Recognition of a bacterial cytochrome c by a small helical binder

A protein surface that mixes oily side chains, charged groups and exposed backbone poses several problems at once. A partner must fit the nonpolar parts while compensating the polar groups for any water it displaces. The site considered here, on a bacterial cytochrome c, is of this kind: its helices present phenylalanines and leucines among acidic and basic residues, with loops running alongside.

The target sequence is: MQNQPIHFGPNGTAPRSHALARLVVLGAGLAASCGGGGGGDRLTKEELIAQGDAICKKHRDKFEAIDFPKTDPTSPETSDEVLEQFGGALDQGVTIFRDQIGELRDLNPPEDFEEAYDGAMDGLDGAVDSLDEAAGAAHDADRDKLREALDESNRRGEAADKVARDYGFQVCGAES

The starting design, a minibinder of 63 residues, is: MKSFDEKFYDLAKEVVEKGVTDREELRKLARKHFPGMYPVFQLAFILMSRNRELAEKVLEKMK

Backbone model:
């Protein structure tokens, strides 16, 4: 029995053999509430952490695939043309992060964590707005504004990072 | 307190001084110096993971 995430051997699509979808459904066998519905059913703490970390890892992998120019974007020696390329790469990152936040907001946290969770998502929206400003500054070759926007983006994300770390997320928060 | 430049310099310094080559170790160092959630620590990680020469150039900038 091979353990591949999309293992085509056991369940190709042959009509006679589709009885064995490998049921690797996170949480399906353990919780009465499988985190399905987007609003009705609340996840347990463990389900929120597992599903949130999966979302954060997926988007981390997408961000790491962006072809950033090999440069120090804050160096005065980085050309305006390279900063334009850097701005284009940041635009892709902004899209990835907005998608991540949208997916995280679709999760329904435990009632006693909902306010903190929503506040963290609002903080992340602010952080990604500042990253979008950094992208614009890079397109404009405005190095001072780029630096300031990156600083602000990092600062705006700190509270959300603390919330995630304190709650027990392993991927979504900065782990030491 | 520390600006992006200063944090990026501090990260570059640790990468060079410790001879960091492992991807997961680099990710942890980036998170240490940029403790906010995505996106900034991932940006720093990606930039440093691409080559050792960039870290050395960053160190020269901040002398």
């Amino acid at each position: 029995m091979q353990n591949q995430p999309i293992h085509f051997g056991p369940n190709g699509t042959a009509p006679r053999s589709h009885a064995l979808a490998r049921l690797v459904v996170l949480g399906a066998g353990l919780a009465a509430s499988c985190g399905g519905g987007g609003g009705g059913d609340r996840l347990t703490k463990e389900e929120l952490i597992a599903q949130g970390d999966a979302i954060c890892k997926k988007h981390r992998d997408k961000f790491e695939a962006i072809d950033f120019p090999k440069t120090d974007p804050t160096s005065p020696e980085t050309s305006d043309e390279v900063l334009e390329q850097f701005g284009g790469a940041l635009d892709q990152g902004v899209t990835i992060f907005r998608d991540q936040i949208g997916e995280l907001r679709d999760l329904n946290p435990p009632e006693d964590f909902e306010e903190a969770y929503d506040g963290a998502m609002d903080g992340l929206d602010g952080a990604v707005d500042s990253l979008d400003e950094a992208a614009g500054a890079a397109h404009d070759a405005d190095r001072d504004k780029l630096r300031e926007a990156l600083d602000e983006s990092n600062r705006r994300g700190e509270a959300a990072d603390k919330v995630a770390r304190d709650y027990g997320f392993q991927v979504c928060g900065a782990e030491s | 307190m520390k600006s992006f430049d200063e944090k990026f310099y501090d990260l570059a310094k640790e990468v060079v001084e410790k001879g960091v080559t492992d991807r997961e170790e680099l990710r942890k160092l980036a998170r240490k110096h940029f403790p906010g959630m995505y996106p900034v620590f991932q940006l720093a990680f990606i930039l440093m993971s691409r080559n050792r020469e960039l870290a050395e150039k960053v160190l020269e900038k901040m002398k």

All structures here, and all judgments of whether binding rises, falls or holds, are computed rather than measured. In each round a script mutates the best binder so far, called the template. At the start, the binder's third helix lays P39, L43, I46 and L47 against a nonpolar patch that includes target F63, F68, F86 and F97, while its other helices meet the surrounding surface.

In round 1, R50→Q/N51→H is predicted to enhance affinity. At the end of the binder's third helix, R50 hydrogen-bonds to the backbone of target I66, and its neighbour N51 only grazes target K70. The glutamine keeps the I66 bond and also reaches the backbone of target F68. The histidine bonds to the backbone of target F68, P69 and K70 and rests against P69 and K70. Fuller pairing with this loop probably explains the gain, though the credit cannot be divided. Both mutations enter the template.

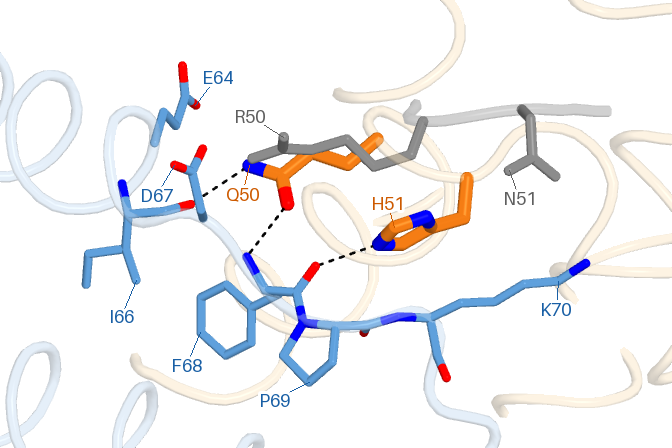
R50→Q/N51→H beside target I66, F68, P69 and K70, with old side chains in gray, new ones in orange and target residues in blue. Dashes in these pictures mark polar contacts in a single prediction; the text follows the consensus of the predictions, so the two can differ.

In round 2, R31→L makes for an essentially unchanged binder in the model. The arginine, on the second helix, touches target A174 but lies near the like charge of target R60. Leucine removes that apposition and leans on target E175 instead. The exchange appears to be an even one, and the template keeps R31.

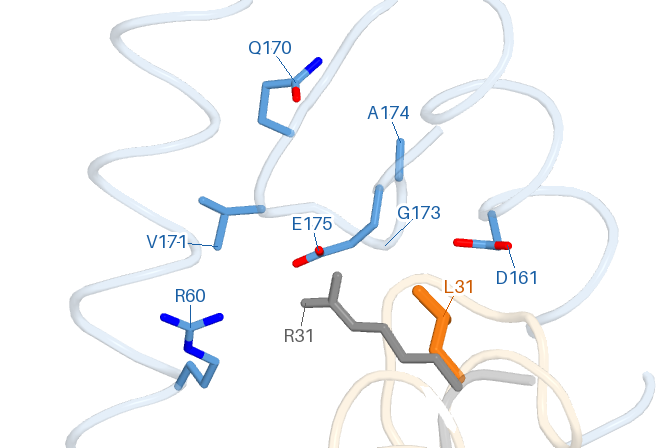
R31→L with target R60, A174 and E175.

By the calculation, Q42→L in round 3 compromises binding. From the third helix, the glutamine lies against target R60, F63 and F97. Leucine retains these partners and adds target E64, so the contacts do not explain the loss. Aromatic neighbours evidently do not guarantee that an oilier side chain will help, and Q42 stays.

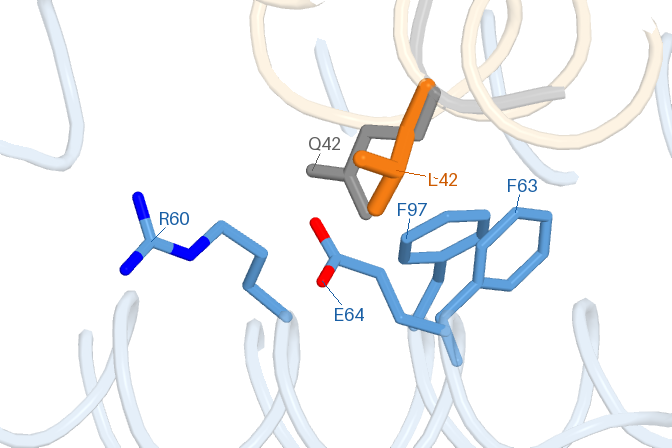
Q42→L among target R60, F63, E64 and F97.

Round 4 brings H51→I, and the predicted effect on binding is strongly unfavorable. The variant cannot be placed reliably on the target. An isoleucine side chain has no means of replacing the histidine's hydrogen bonds to the backbone of target F68, P69 and K70, which is a likely cause. The template retains H51.

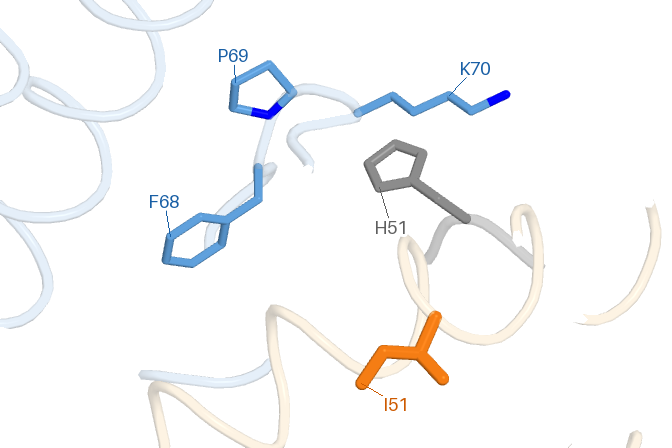
H51→I, laid onto the earlier design's pose, beside target F68, P69 and K70.

With K28→M/Y38→I in round 5, the modelled complex seems about as tightly bound as before. Binder position 28, on the second helix, makes no lasting target contact in either form. In the loop before the third helix, Y38 touches target F97, Q100 and L124, and isoleucine keeps F97 and L124. The aromatic ring thus seems dispensable, but neither mutation is carried forward.

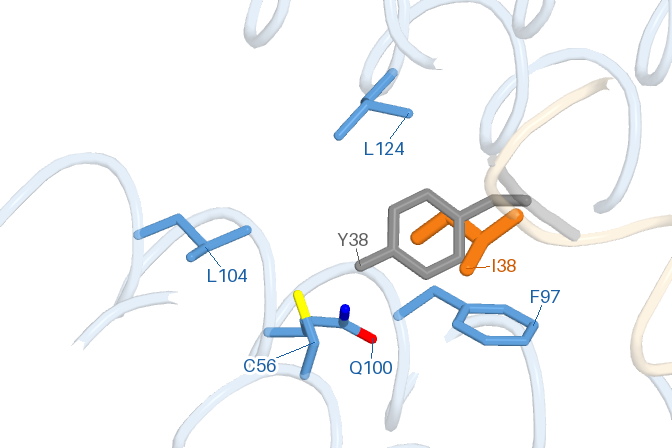
Y38→I near target F97, Q100 and L124.

The K28→A/L54→K variant of round 6 is expected to associate far less readily than the template. It has no dependable bound arrangement and is set aside. Binder K28 has no steady contact to lose, whereas L54, on the fourth helix, sits against target T71 and D72. Suspicion therefore falls on the loss of the leucine, although the paired change leaves this unproven.

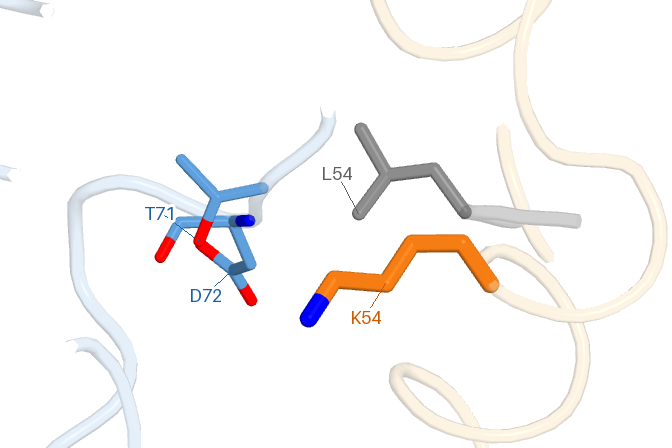
L54→K beside target T71 and D72.

In round 7, F34→S is predicted to diminish affinity sharply. This binder loop residue only brushes target N154, so its direct contact hardly explains why the variant finds no convincing placement. The ring may instead support the binder's own fold ahead of the third helix, a task for which serine is too small and polar. F34 is retained.

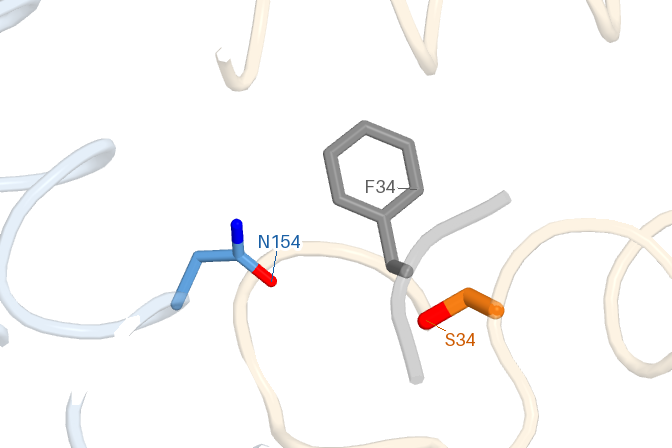
F34→S with target N154.

In round 8, K7→E/E53→L makes for a much worse binder in the model. Binder K7, on the first helix, lightly touches target N154 and E158, and binder E53, on the fourth, does the same with target K70. Neither replacement holds a contact, and binder L47 and K61 lose their packing against target F68 and S75, respectively. Each mutation removes a charge complementary to its surroundings, which may matter even at a distance, but their effects are not separated. Both are discarded.

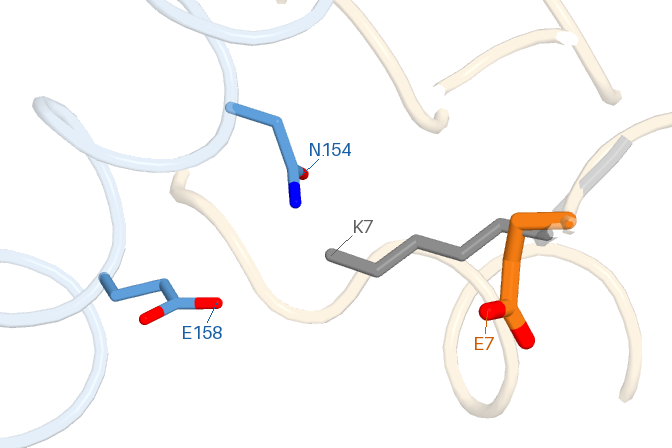
K7→E near target N154 and E158.

By the calculation, K7→M/L54→D in round 9 severely compromises binding. No trustworthy complex emerges, and the template stands. Methionine removes the positive charge near target E158, while aspartate would put a negative charge where the leucine meets target D72. Either could be responsible, since both binder positions have already figured in large losses and neither has been changed alone.

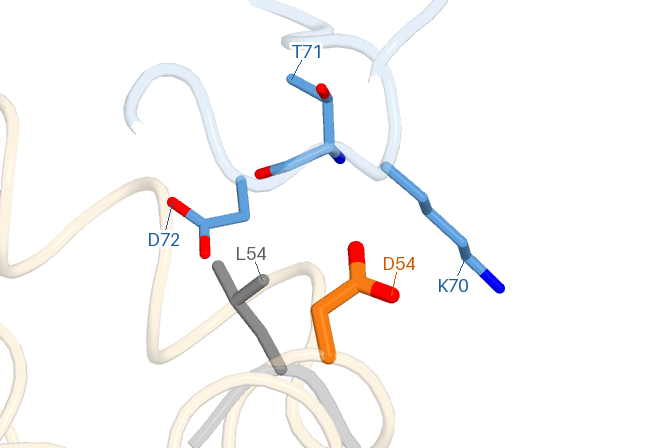
L54→D beside target K70, T71 and D72.

Round 10 brings V58→H, and the computed effect on binding is unfavorable. On the fourth helix, the valine's packing against target D72 gives way to a hydrogen bond with the same residue. Meanwhile binder F4 and F8 lose touch with target P73, and F4 also loses its packing against target D151. The new bond apparently does not repay the disturbance to the first helix, so V58 remains.

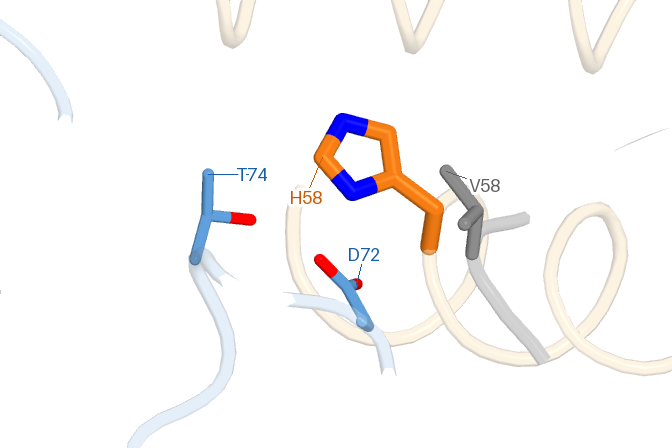
V58→H with target D72 and T74.

With F4→L in round 11, the modelled complex seems far more loosely bound. The phenylalanine, on the first helix, spans target P73 and T74 in the loop and L150 and D151 in a helix, and makes a backbone hydrogen bond with D151. Leucine reaches only target R147 and L150, and binder F8 also comes away from target P73 and T74. A broad ring seems necessary to bridge loop and helix, and the template keeps it.

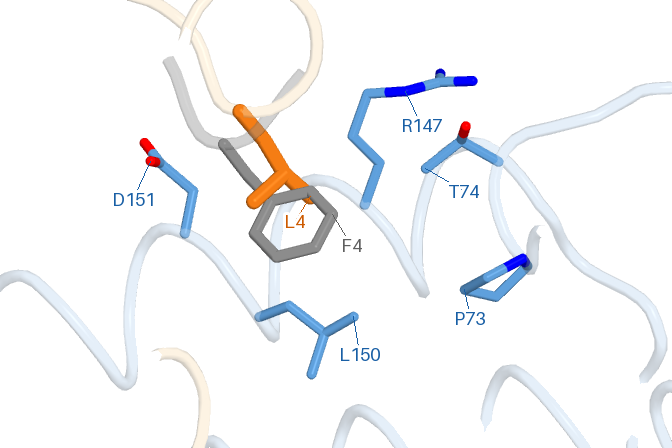
F4→L among target P73, T74, R147, L150 and D151.

The M37→G variant of round 12 is expected to associate more readily than the template. The methionine extends from the binder loop to target L124, A160, D161 and C172, whereas glycine merely skims target N154 and D161. Elsewhere, binder D5 gains packing against target R147. The contacts offer little explanation, but glycine may let the loop settle with less strain. G37 joins the template.

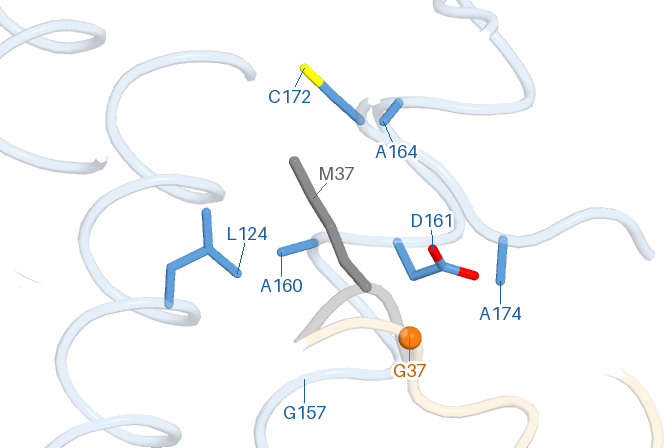
M37→G near target L124, A160, D161 and C172.

In round 13, R27→K is predicted to diminish affinity. On the second helix, either residue forms a salt bridge with target E64 and lies near the positive charge of target R60, so the contacts leave the difference unexplained. Arginine's longer reach and flat guanidinium group may suit the salt bridge better. R27 stays.

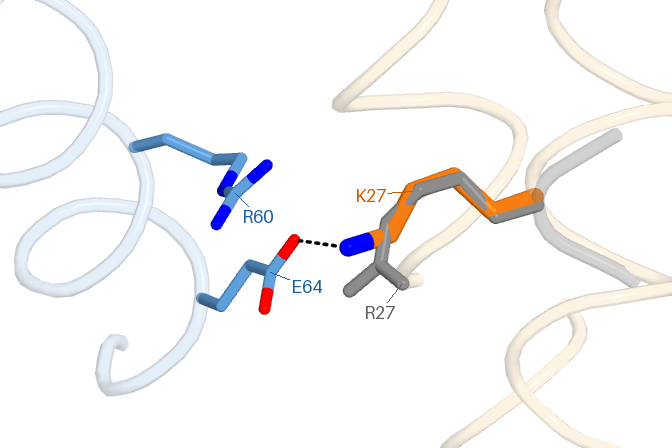
R27→K with target R60 and E64.

In round 14, F4→E/R27→K makes for a much worse binder in the model. The variant has no credible bound position and is dropped. Because the lysine alone causes a smaller loss, the glutamate probably adds to the damage. It would remove the bridging ring and bring a negative charge up to target L150 and D151.

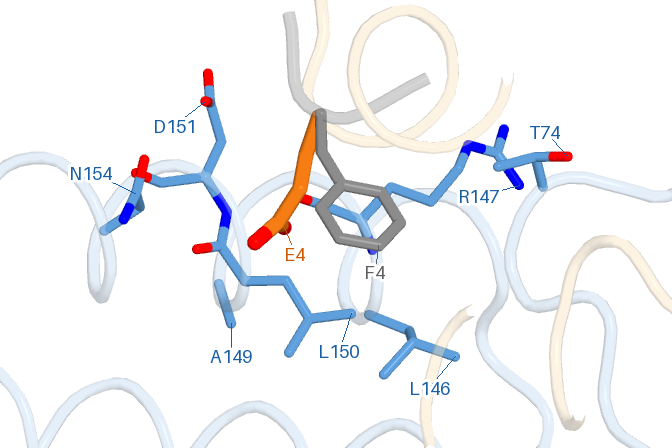
F4→E, laid onto the earlier design's pose, near target T74, L150 and D151.

By the calculation, H51→R in round 15 greatly weakens binding. As with isoleucine, the binder cannot be positioned with confidence. Arginine is a capable hydrogen-bond donor, so polarity alone seems insufficient. The backbone of target F68, P69 and K70 probably calls for the compact shape and bonding geometry of histidine, which is kept.

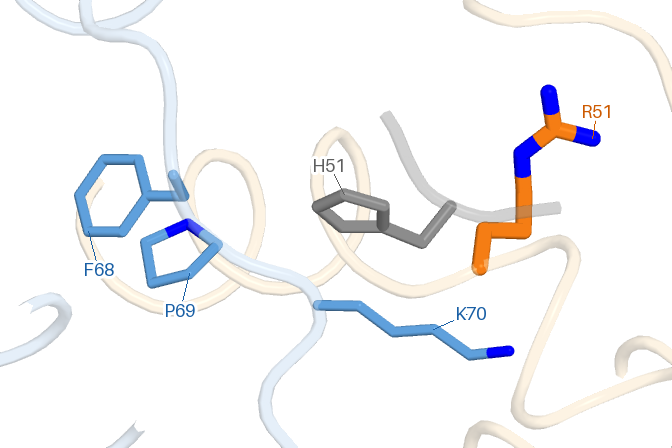
H51→R, laid onto the earlier design's pose, with target F68, P69 and K70.

Round 16 brings Y38→S, and the predicted effect on binding is favorable. In the present template, the tyrosine lies against target F97, V171 and C172. Serine gives up that packing and gains a backbone hydrogen bond with target D161. Next to binder G37, a small residue may let the loop approach closely enough to make this bond, which the bulkier isoleucine does not make in the earlier template. S38 is carried forward.

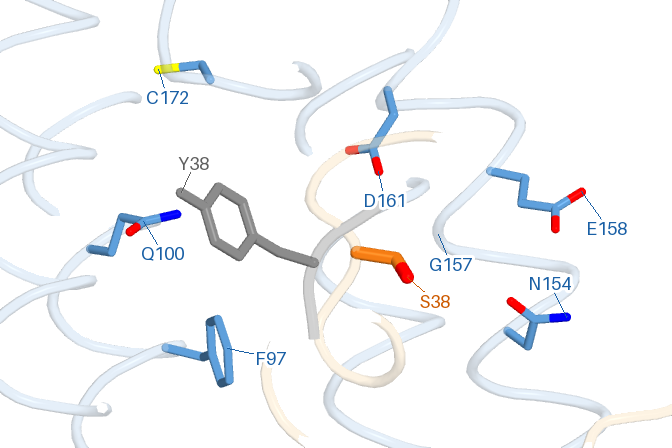
Y38→S near target F97, D161 and C172.

With D5→S/V40→T in round 17, the modelled complex seems more tightly bound. On the first helix, serine keeps the aspartate's contact with target T74 but surrenders its packing and salt bridge with target R147. On the third helix, threonine preserves the valine's fit against target S153 and N154 and adds a hydrogen bond to N154. Binder F8 also gains contact with target D72, and binder P39 with target L131. A hydroxyl added with little change of shape is a plausible cause, but neither mutation is tested alone. Both are adopted.

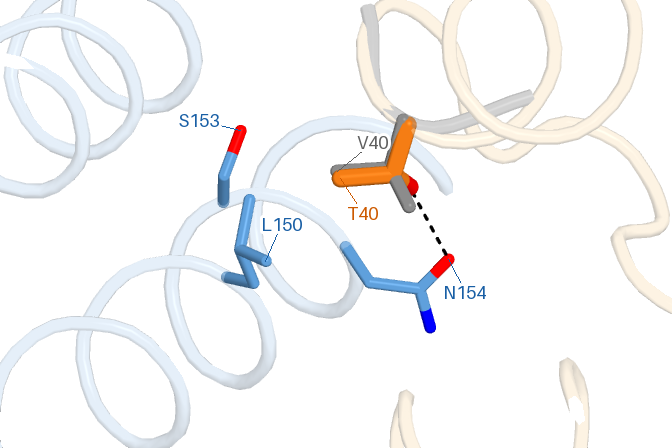
V40→T beside target L150, S153 and N154.

The best design overall carries D5→S/M37→G/Y38→S/V40→T/R50→Q/N51→H. It is predicted to bind far better than the starting design, and its interface is modelled with confidence.

Its sequence is: MKSFSEKFYDLAKEVVEKGVTDREELRKLARKHFPGGSPTFQLAFILMSQHRELAEKVLEKMK

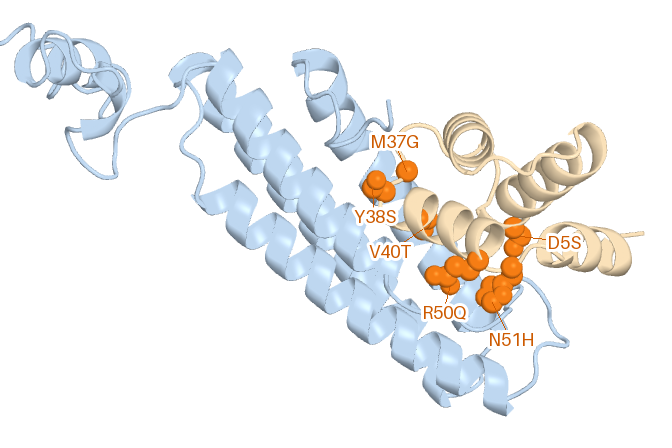
The whole final complex, with the target in pale blue, the binder in pale orange and the side chains that differ from the start as orange spheres.

Against this target, the predictions favor a nonpolar centre bordered by closely fitted polar groups. Binder P39, L43, I46 and L47 cover the target's phenylalanine-rich patch, although no round tests them, and neighbouring position 42 does better with glutamine than with leucine. The target loop from I66 to K70 is best met by binder Q50 and H51, which hydrogen-bond to its backbone. Farther along that loop, the models favor an aromatic ring at binder position 4, valine at 58 and, less certainly, leucine at 54. Facing target N154 and D161, they favor small residues at binder positions 37 and 38, and threonine at 40, the last in company with serine at 5 on the first helix.

The predictions also favor keeping binder F34, R27 opposite target E64 and, on the evidence of paired mutations only, K7 and E53, which end up in salt bridges with target E158 and K70. They argue against replacing binder F4 or H51, against placing a charge at position 54, and against assuming that a similar side chain or an added contact will preserve the fit.